# Reshaping a minibinder for a YpoC-like domain-containing protein

The target is a YpoC-like domain-containing protein from Alkalibacillus.

Target sequence: MNVEEIESKFSSWEEISTHVEELAESRQFKETKSYVLTYLEELKQIILLCNQLNPSDVSEDYFDQLQYAPINVGERLQFIETRCHHRHGYIQLNEMYKEMKKKYAIAKLKHQAK

Starting minibinder: NSSSSEQKKLREIMLEFFNDLIDGYGALQFRLFKLFAEENDDDDDDDDDEKFDEFIRRFDRIYDKVTEEIKEILKELVEEIIEREEEKKKRR

Structure prediction before any mutation:
Amino acid sequence: MNVEEIESKFSSWEEISTHVEELAESRQFKETKSYVLTYLEELKQIILLCNQLNPSDVSEDYFDQLQYAPINVGERLQFIETRCHHRHGYIQLNEMYKEMKKKYAIAKLKHQAK
Amino acid sequence: NSSSSEQKKLREIMLEFFNDLIDGYGALQFRLFKLFAEENDDDDDDDDDEKFDEFIRRFDRIYDKVTEEIKEILKELVEEIIEREEEKKKRR
């Protein structure tokens, strides 16, 4: 498991998330959409990396089968995609990042035990 | 320590518990948020969004506090179980 890549992606979101929140609150729809979609793809990569998969090998339908993922991940990804310009998309994306960071901690501990 | 198989079992129980806790909170949060968002979709009413945002933040803070306290309790329980197994070995 590539810990350095995963943790770098978490840090990138944590550095920018407050700015994205401000954009969404001020209804800057195009900028909000751009950041939300960009970091949604980064979140997908985190999920795949935690499950030791290549980002290019998986369709969205596959996420619900993964061991280390936020609960209801497929439905939540779709929710965010349909509301990516809106504050609701940002809020759910941020909740998924926080949830995935906790799942990552479990995955990291299980891989270290091997 | 000398009971590494039992320590692995205890560790797996702890990790499964935390995984279930993460799932439970995530499911609750998403189902409530989805319900709220579907009733207020595309509306410009920031007051309703701000109130729900505050509820989410309050749940997140409580969840974080509870998980830290549970981790502390579980660490103490694991240590007690290990200590009692070692005392049983001494008495045999």
């Amino acid at each position: 498991m590539n810990v350095e890549e995963i943790e770098s992606k978490f840090s990138s979101w944590e550095e920018i998330s407050t700015h994205v929140e401000e954009l969404a609150e001020s209804r800057q729809f195009k900028e909000t959409k751009s950041y939300v979609l960009t970091y949604l793809e980064e979140l997908k990569q985190i999920i795949l990396l935690c499950n030791q998969l290549n980002p290019s090998d998986v369709s969205e339908d596959y996420f619900d089968q993964l061991q280390y993922a936020p609960i209801n991940v497929g439905e939540r990804l779709q929710f965010i995609e349909t509301r990516c310009h809106h504050r609701h998309g940002y809020i759910q994306l941020n909740e998924m990042y926080k949830e995935m960071k906790k799942k990552y901690a479990i995955a990291k501990l299980k891989h270290q035990a091997k | 320590n000398s009971s590494s198989s039992e320590q692995k079992k205890l560790r797996e129980i702890m990790l499964e518990f935390f995984n279930d806790l993460i799932d439970g909170y995530g499911a609750l949060q998403f189902r409530l948020f989805k319900l709220f968002a579907e009733e207020n979709d595309d509306d410009d009413d920031d007051d309703d969004d701000e109130k729900f945002d505050e509820f989410i933040r309050r749940f997140d803070r409580i969840y974080d506090k509870v998980t830290e306290e549970i981790k502390e309790i579980l660490k103490e329980l694991v240590e007690e179980i290990i200590e009692r197994e070692e005392e049983k070995k001494k008495r045999r």

Every structure and binding outcome described here is a computational prediction, not a measurement.

## The first helix and the loop beyond it

The I22L+Y25G+E38P+D64E mutant shows far weaker predicted binding than the starting design, which remains the parent sequence. Originally, Ile22 in the binder's first helix rests against target Glu99, Lys102 and Lys103, and Asp64 in its second helix forms a salt bridge with Lys102. The mutant cannot be placed reliably on the target. Glycine and proline both tend to destabilize helices, so damage to the first helix is a plausible cause.

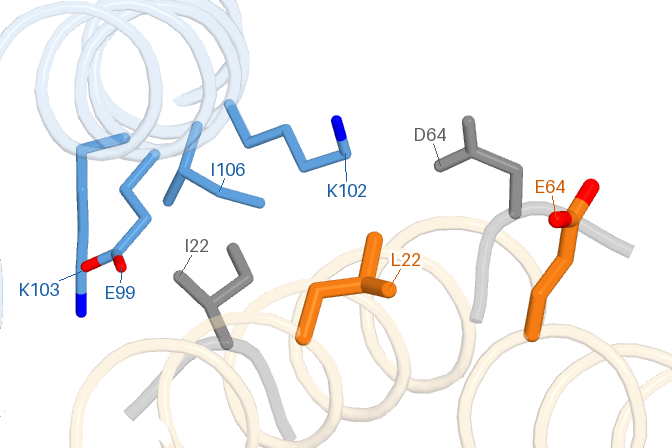
I22L and D64E beside target Glu99, Lys102, Lys103 and Ile106, with old side chains in gray, new ones in orange and target residues in blue. Dashes in these pictures mark polar contacts in a single prediction; the discussion ignores those that don't recur across predictions.

The predicted outcome of A27M+A37S+D44W+D53M for engagement of the target is essentially no change, so the parent sequence stays. Binder Met27 touches target Ile71 as alanine did, while the new Ser37 and the loop's Trp44 hydrogen-bond to target Arg83 and His88, respectively. Binder Met53 trades a salt bridge with target Arg87 for contact with Ile91, and binder Asp41 loses its bridge to Arg83. Gains and losses may cancel.

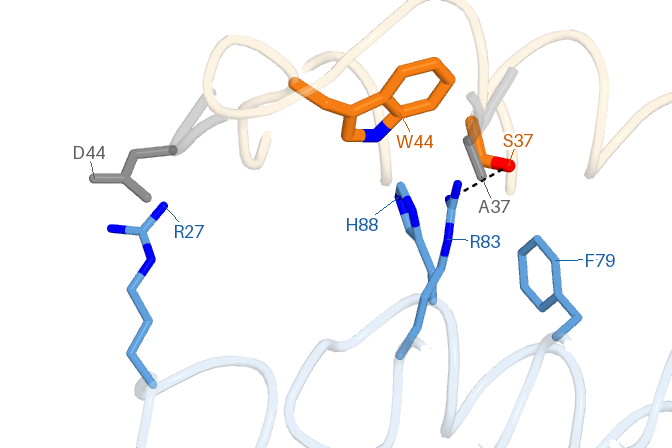
A37S and D44W with target Arg27, Phe79, Arg83 and His88.

For the binder carrying F18Y, predicted association with the target is favored over the parent sequence, and this mutant takes its place. Binder Phe18 only grazes target Ile106, whereas tyrosine settles against it. On the second helix, Val78 gains target Leu109 and Ala113, although binder Arg11, Ala27 and Ala37 give up contacts. The added hydroxyl may shift the ring and seat both helices better on this nonpolar patch.

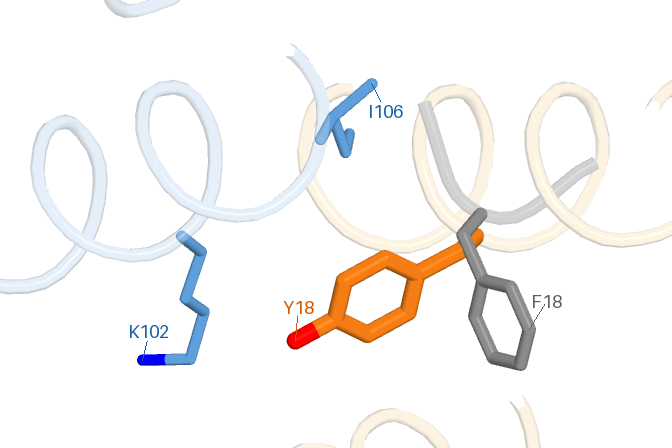
F18Y beside target Lys102 and Ile106.

With D23E+A27L+Q29S+D43L, the binder is expected to bind far less avidly, and the mutant is dropped. Binder Glu23 keeps the salt bridge to target Lys103, Leu27 reaches target Ile71, and the loop's Leu43 stays peripheral. The short Ser29, however, loses glutamine's hydrogen bond to target Gln92 and its contact with Glu95. Binder Arg11, Leu15 and Asp64 also lose contacts, so the damage cannot be assigned to one replacement.

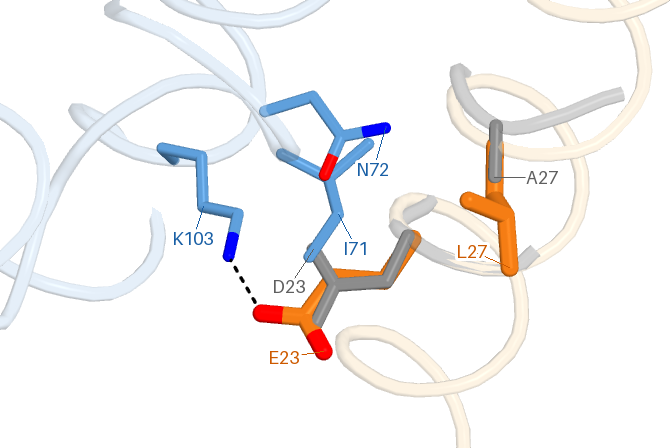
D23E and A27L near target Ile71, Asn72 and Lys103.

The A37L mutant shows about the same predicted binding and is not kept. Late in the binder's first helix, leucine spans target Phe79 and His88, where alanine reaches only Phe79. Binder Lys34 meanwhile loses its contact with Phe79, so the extra bulk may just redistribute the packing.

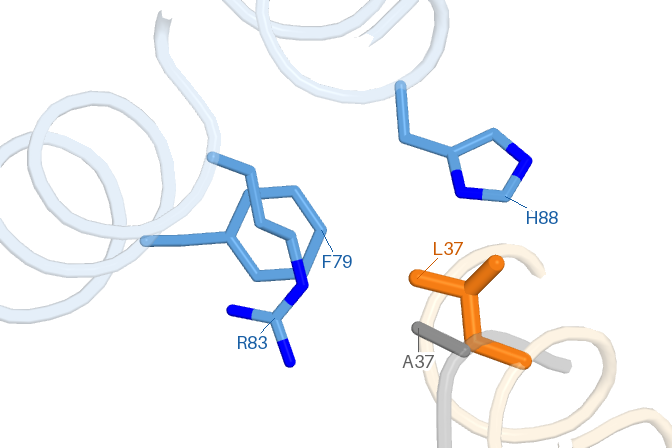
A37L with target Phe79, Arg83 and His88.

## Around target Glu95

The computed outcome of Y25W for target engagement is a loss, leaving the parent sequence in place. Tyr25, midway along the binder's first helix, only brushes target Glu95, and tryptophan finds no lasting partner. Binder Glu12 gains a salt bridge with target Lys110, but Val78 leaves target Leu109 and Ala113. The larger ring may disturb how the binder's helices sit together.

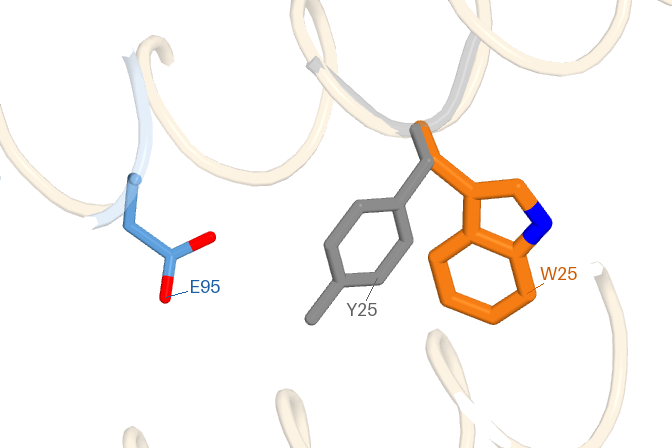
Y25W near target Glu95.

For the binder carrying D60S, modelled association is disfavored relative to the parent sequence, which is retained. Locally the chemistry looks attractive: Asp60 on the second helix lies near the like-charged target Glu95, while serine hydrogen-bonds to both Glu95 and Lys98. But binder Val78 again leaves target Leu109 and Ala113, and binder Arg11 also loses Ala113. Those distant losses may outweigh the local relief.

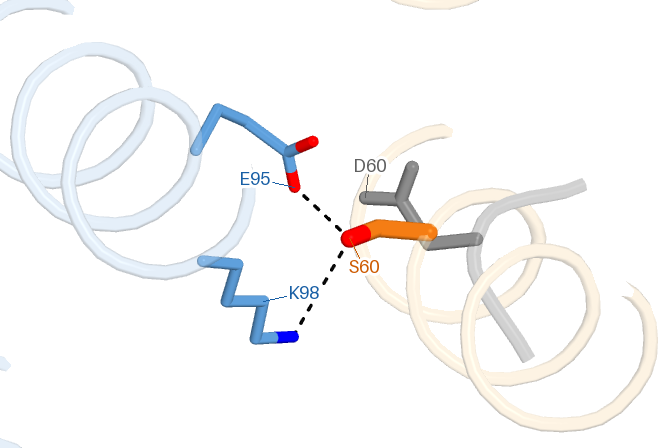
D60S with target Glu95 and Lys98.

With I22V+Q29A+F33L+E50S, the binder is predicted to bind much as before, so the mutant is set aside. On the first helix, Leu33 nestles among target Phe79, His88, Ile91 and Gln92, where phenylalanine engages only Ile91. In exchange, binder Ala29 forfeits the hydrogen bond to Gln92 and Val22 loses target Lys103. Binder position 50 has little contact either way. A better fit at 33 could be masked by the trimming elsewhere.

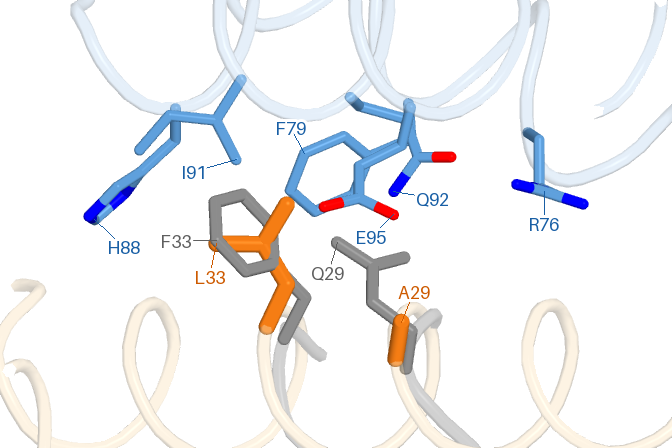
F33L and Q29A among target Arg76, Phe79, His88, Ile91, Gln92 and Glu95.

## From the target's Ile71 loop to Phe79 and His88

The A27S mutant shows essentially unchanged binding in the prediction and is not carried forward. Both alanine and serine at this first-helix position merely skim the target's loop residues Ile71 and Asn72, so the hydroxyl seems to have little to do.

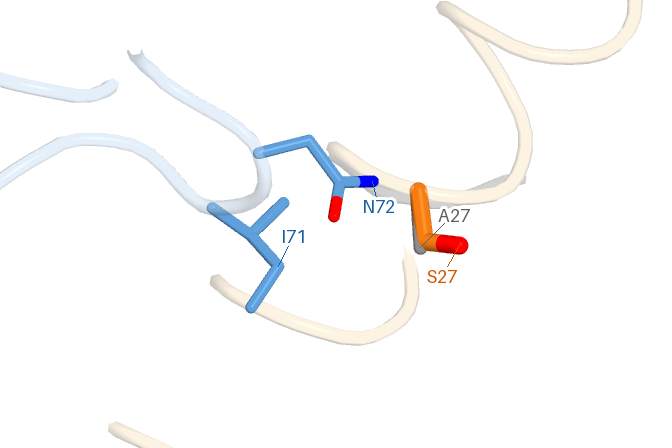
A27S beside target Ile71 and Asn72.

The predicted outcome of L15I+Y18R+F30L+E50R is a large loss of engagement, and the parent sequence stands. Binder Phe30 lies across target Glu75, Arg76, Phe79 and Gln92, while leucine reaches only Asn72 and Arg76. Binder Ile15 and Arg18 keep just a faint touch on the region around target Ile106, and Arg50 on the second helix brings positive charge near target Arg87. Each change could hurt, and their shares cannot be separated.

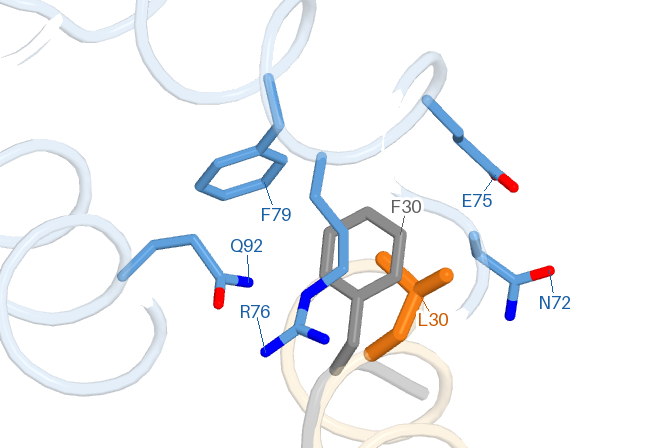
F30L with target Asn72, Glu75, Arg76, Phe79 and Gln92.

For the binder carrying Q29H+F33L+D42E+D64N, computed association is favored, making this the new parent sequence. Binder Leu33 again extends from target Ile91 to Phe79, His88 and Gln92. Binder His29 loses the hydrogen bond to Gln92 but, unlike serine or alanine, stays against target Glu95. Binder Asn64 exchanges salt bridges with target Lys98 and Lys102 for a hydrogen bond to Lys102, and loop position 42 remains out of contact.

Leucine may fit this largely nonpolar site better than a flat ring does. Still, F33L also appears in the earlier mutant that makes no headway, so the credit belongs to the combination.

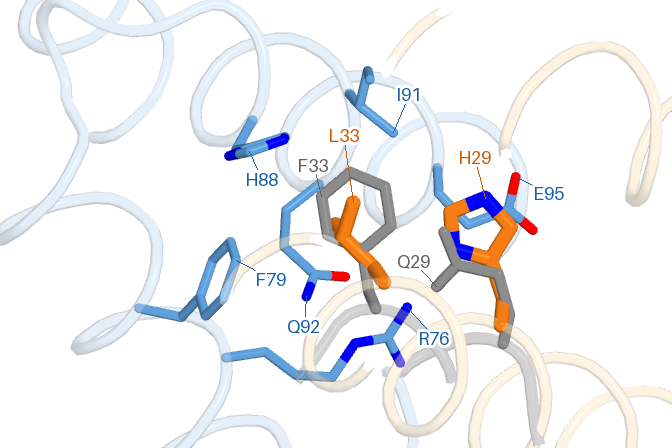
F33L and Q29H among target Arg76, Phe79, His88, Ile91, Gln92 and Glu95.

With A27N, the binder is expected to hold the target about as before, and alanine stays. Asparagine turns a glancing contact into a hydrogen bond with target Asn72, while binder Asp45 loses its bond to target His86. A bond at the rim competes with water, which may limit its worth.

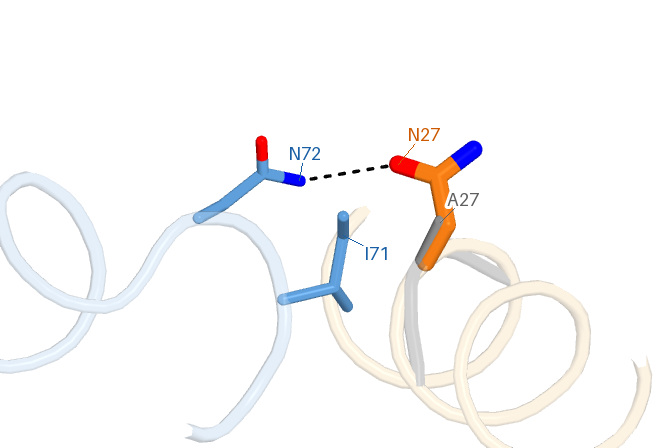
A27N beside target Ile71 and Asn72.

## Along the target's Lys102 and Lys103 helix

The N19D mutant shows no real change in predicted binding and is not adopted. On the binder's first helix, aspartate converts a hydrogen bond with target Lys103 into a salt bridge and keeps contact with Ile106, while binder Ile22 slips off Lys103. That lysine already pairs with binder Asp23, so another acid may add little.

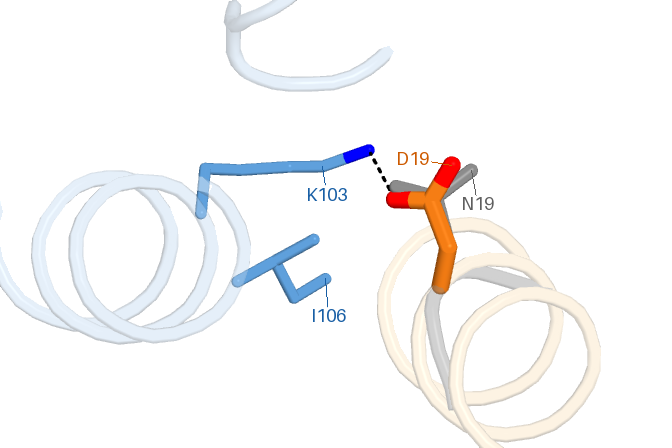
N19D with target Lys103 and Ile106.

The modelled outcome of D23E+A37L+D45Y+D46N for engagement is no appreciable change, so the parent sequence continues. Binder Glu23 preserves the bridge to target Lys103, and Leu37 adds target Phe79 and Arg83. At the start of the second helix, Tyr45 leaves target His86 for Glu25 and Arg87. Binder Asn46 drops the salt bridge to target Arg27, but binder Asp44 picks it up, suggesting that neighboring acids can cover for each other.

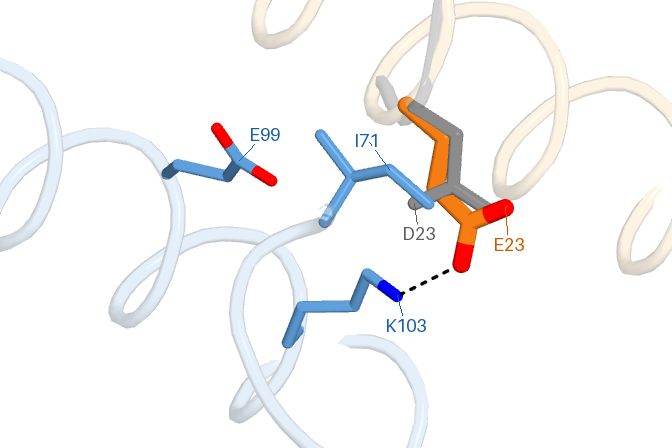
D23E near target Ile71, Glu99 and Lys103.

For the binder carrying K71F, predicted association is on par with the parent sequence, and lysine is retained. Lys71 on the second helix hardly reaches target Ala105, whereas phenylalanine lies against both Ala105 and Leu109. Binder Leu15 loses Leu109 at the same time, so one hydrophobic partner may simply be displacing another.

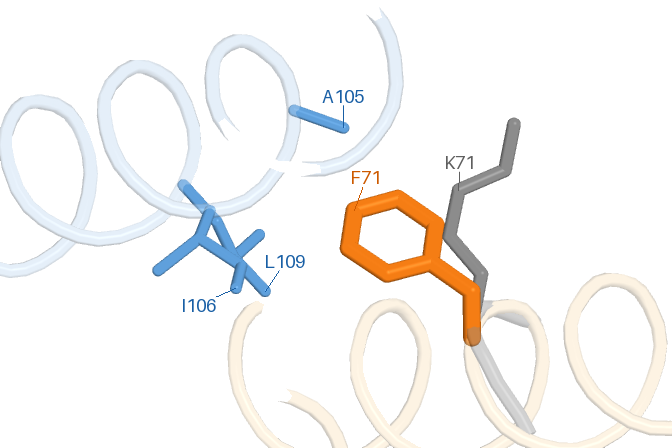
K71F with target Ala105, Ile106 and Leu109.

With I22V alone, the binder may well bind just as before, according to the prediction, and the parent sequence is unchanged. The shorter valine keeps target Glu99 and Lys102 but loses Lys103. Nearby on the first helix, Leu15 gains target Ile106 and Tyr18 gains target Lys102, perhaps making up the difference.

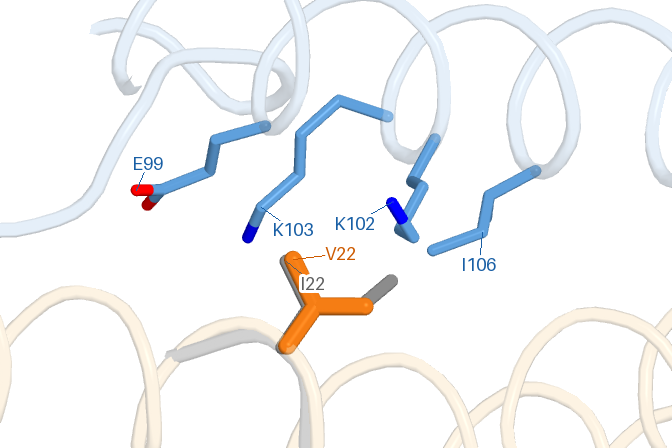
I22V beside target Glu99, Lys102, Lys103 and Ile106.

The Y25R mutant shows reduced predicted binding and is discarded. Arginine forms a salt bridge with target Glu95, which tyrosine scarcely contacts. Yet binder Arg11, Leu15 and Asn19 lose target Ala113, Leu109 and Ile106, respectively. As with tryptophan, a replacement at position 25 appears to loosen the hold on the distant nonpolar patch.

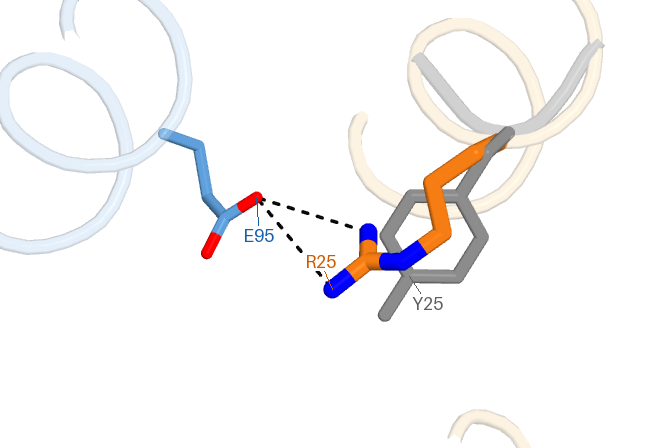
Y25R near target Glu95.

The predicted outcome of N19L+D23Y+G26Y+V78N for engagement is a large loss, and the mutant is not kept. Binder Leu19 and Tyr23 abandon the hydrogen bond and salt bridge to target Lys103. Where binder Gly26 makes only light contact, tyrosine meets target Glu95, Lys98 and Glu99 and hydrogen-bonds to Lys102, though its bulk may wedge the first helix away. The binder's polar Asn78, along with Arg11 and Leu15, largely lets go of the region around target Leu109 and Ala113. Any of these changes could contribute.

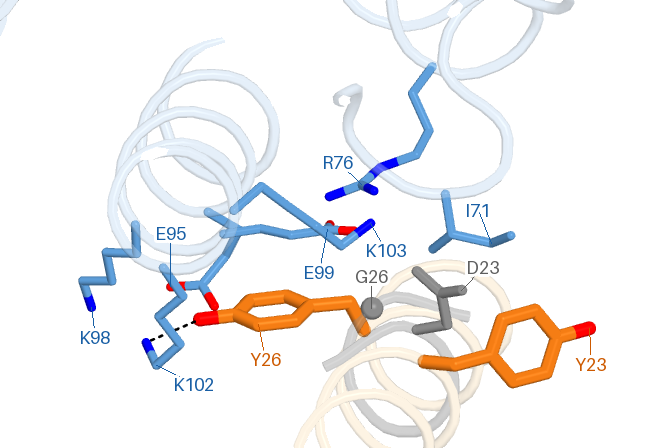
G26Y and D23Y among target Ile71, Arg76, Glu95, Lys98, Glu99, Lys102 and Lys103.

## The whole interface

The best design carries F18Y+Q29H+F33L+D42E+D64N. It is predicted to bind far better than the starting minibinder, and its interface is modelled with confidence.

Final sequence: NSSSSEQKKLREIMLEFYNDLIDGYGALHFRLLKLFAEENDEDDDDDDDEKFDEFIRRFDRIYNKVTEEIKEILKELVEEIIEREEEKKKRR

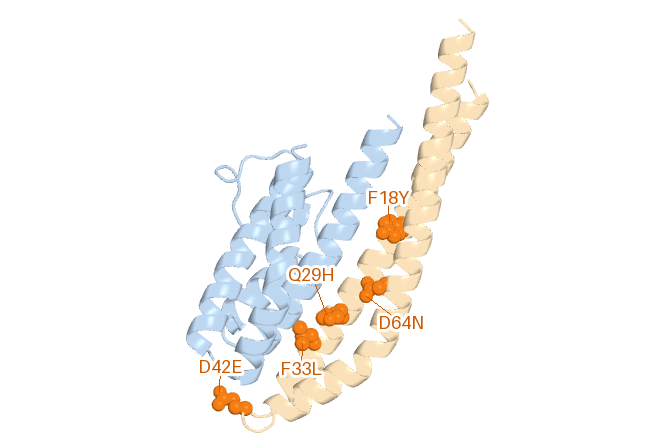
The whole final complex, with the target in pale blue, the binder in pale orange and side chains that differ from the start as orange spheres.

The predictions favor a binder that keeps the target's Ile106, Leu109 and Ala113 covered. Tyrosine at binder position 18 is the only replacement that helps on its own, and Arg11, Leu15, Leu74 and Val78 complete the cover. Lost contact here recurs among the poorer mutants, even those gaining polar bonds elsewhere.

Around target Phe79, His88 and Ile91, the favored binder offers an aromatic ring at 30 and leucine at 33, with a side chain at 29 large enough to reach target Glu95, though this evidence comes from combined replacements. Target Lys103 is met by asparagine or aspartate at 19 and an acid at 23. Target Lys102 is met by isoleucine or valine at 22 and a polar partner at 64.

Binder positions 27, 37 and 71 tolerate some variety, but extra contacts there bring no predicted gain. The predictions favor leaving binder Tyr25 and Asp60 alone. More tentatively, they favor avoiding new helix breakers in the first helix, bulk at 26, a polar residue at 78 and positive charge facing target Arg87.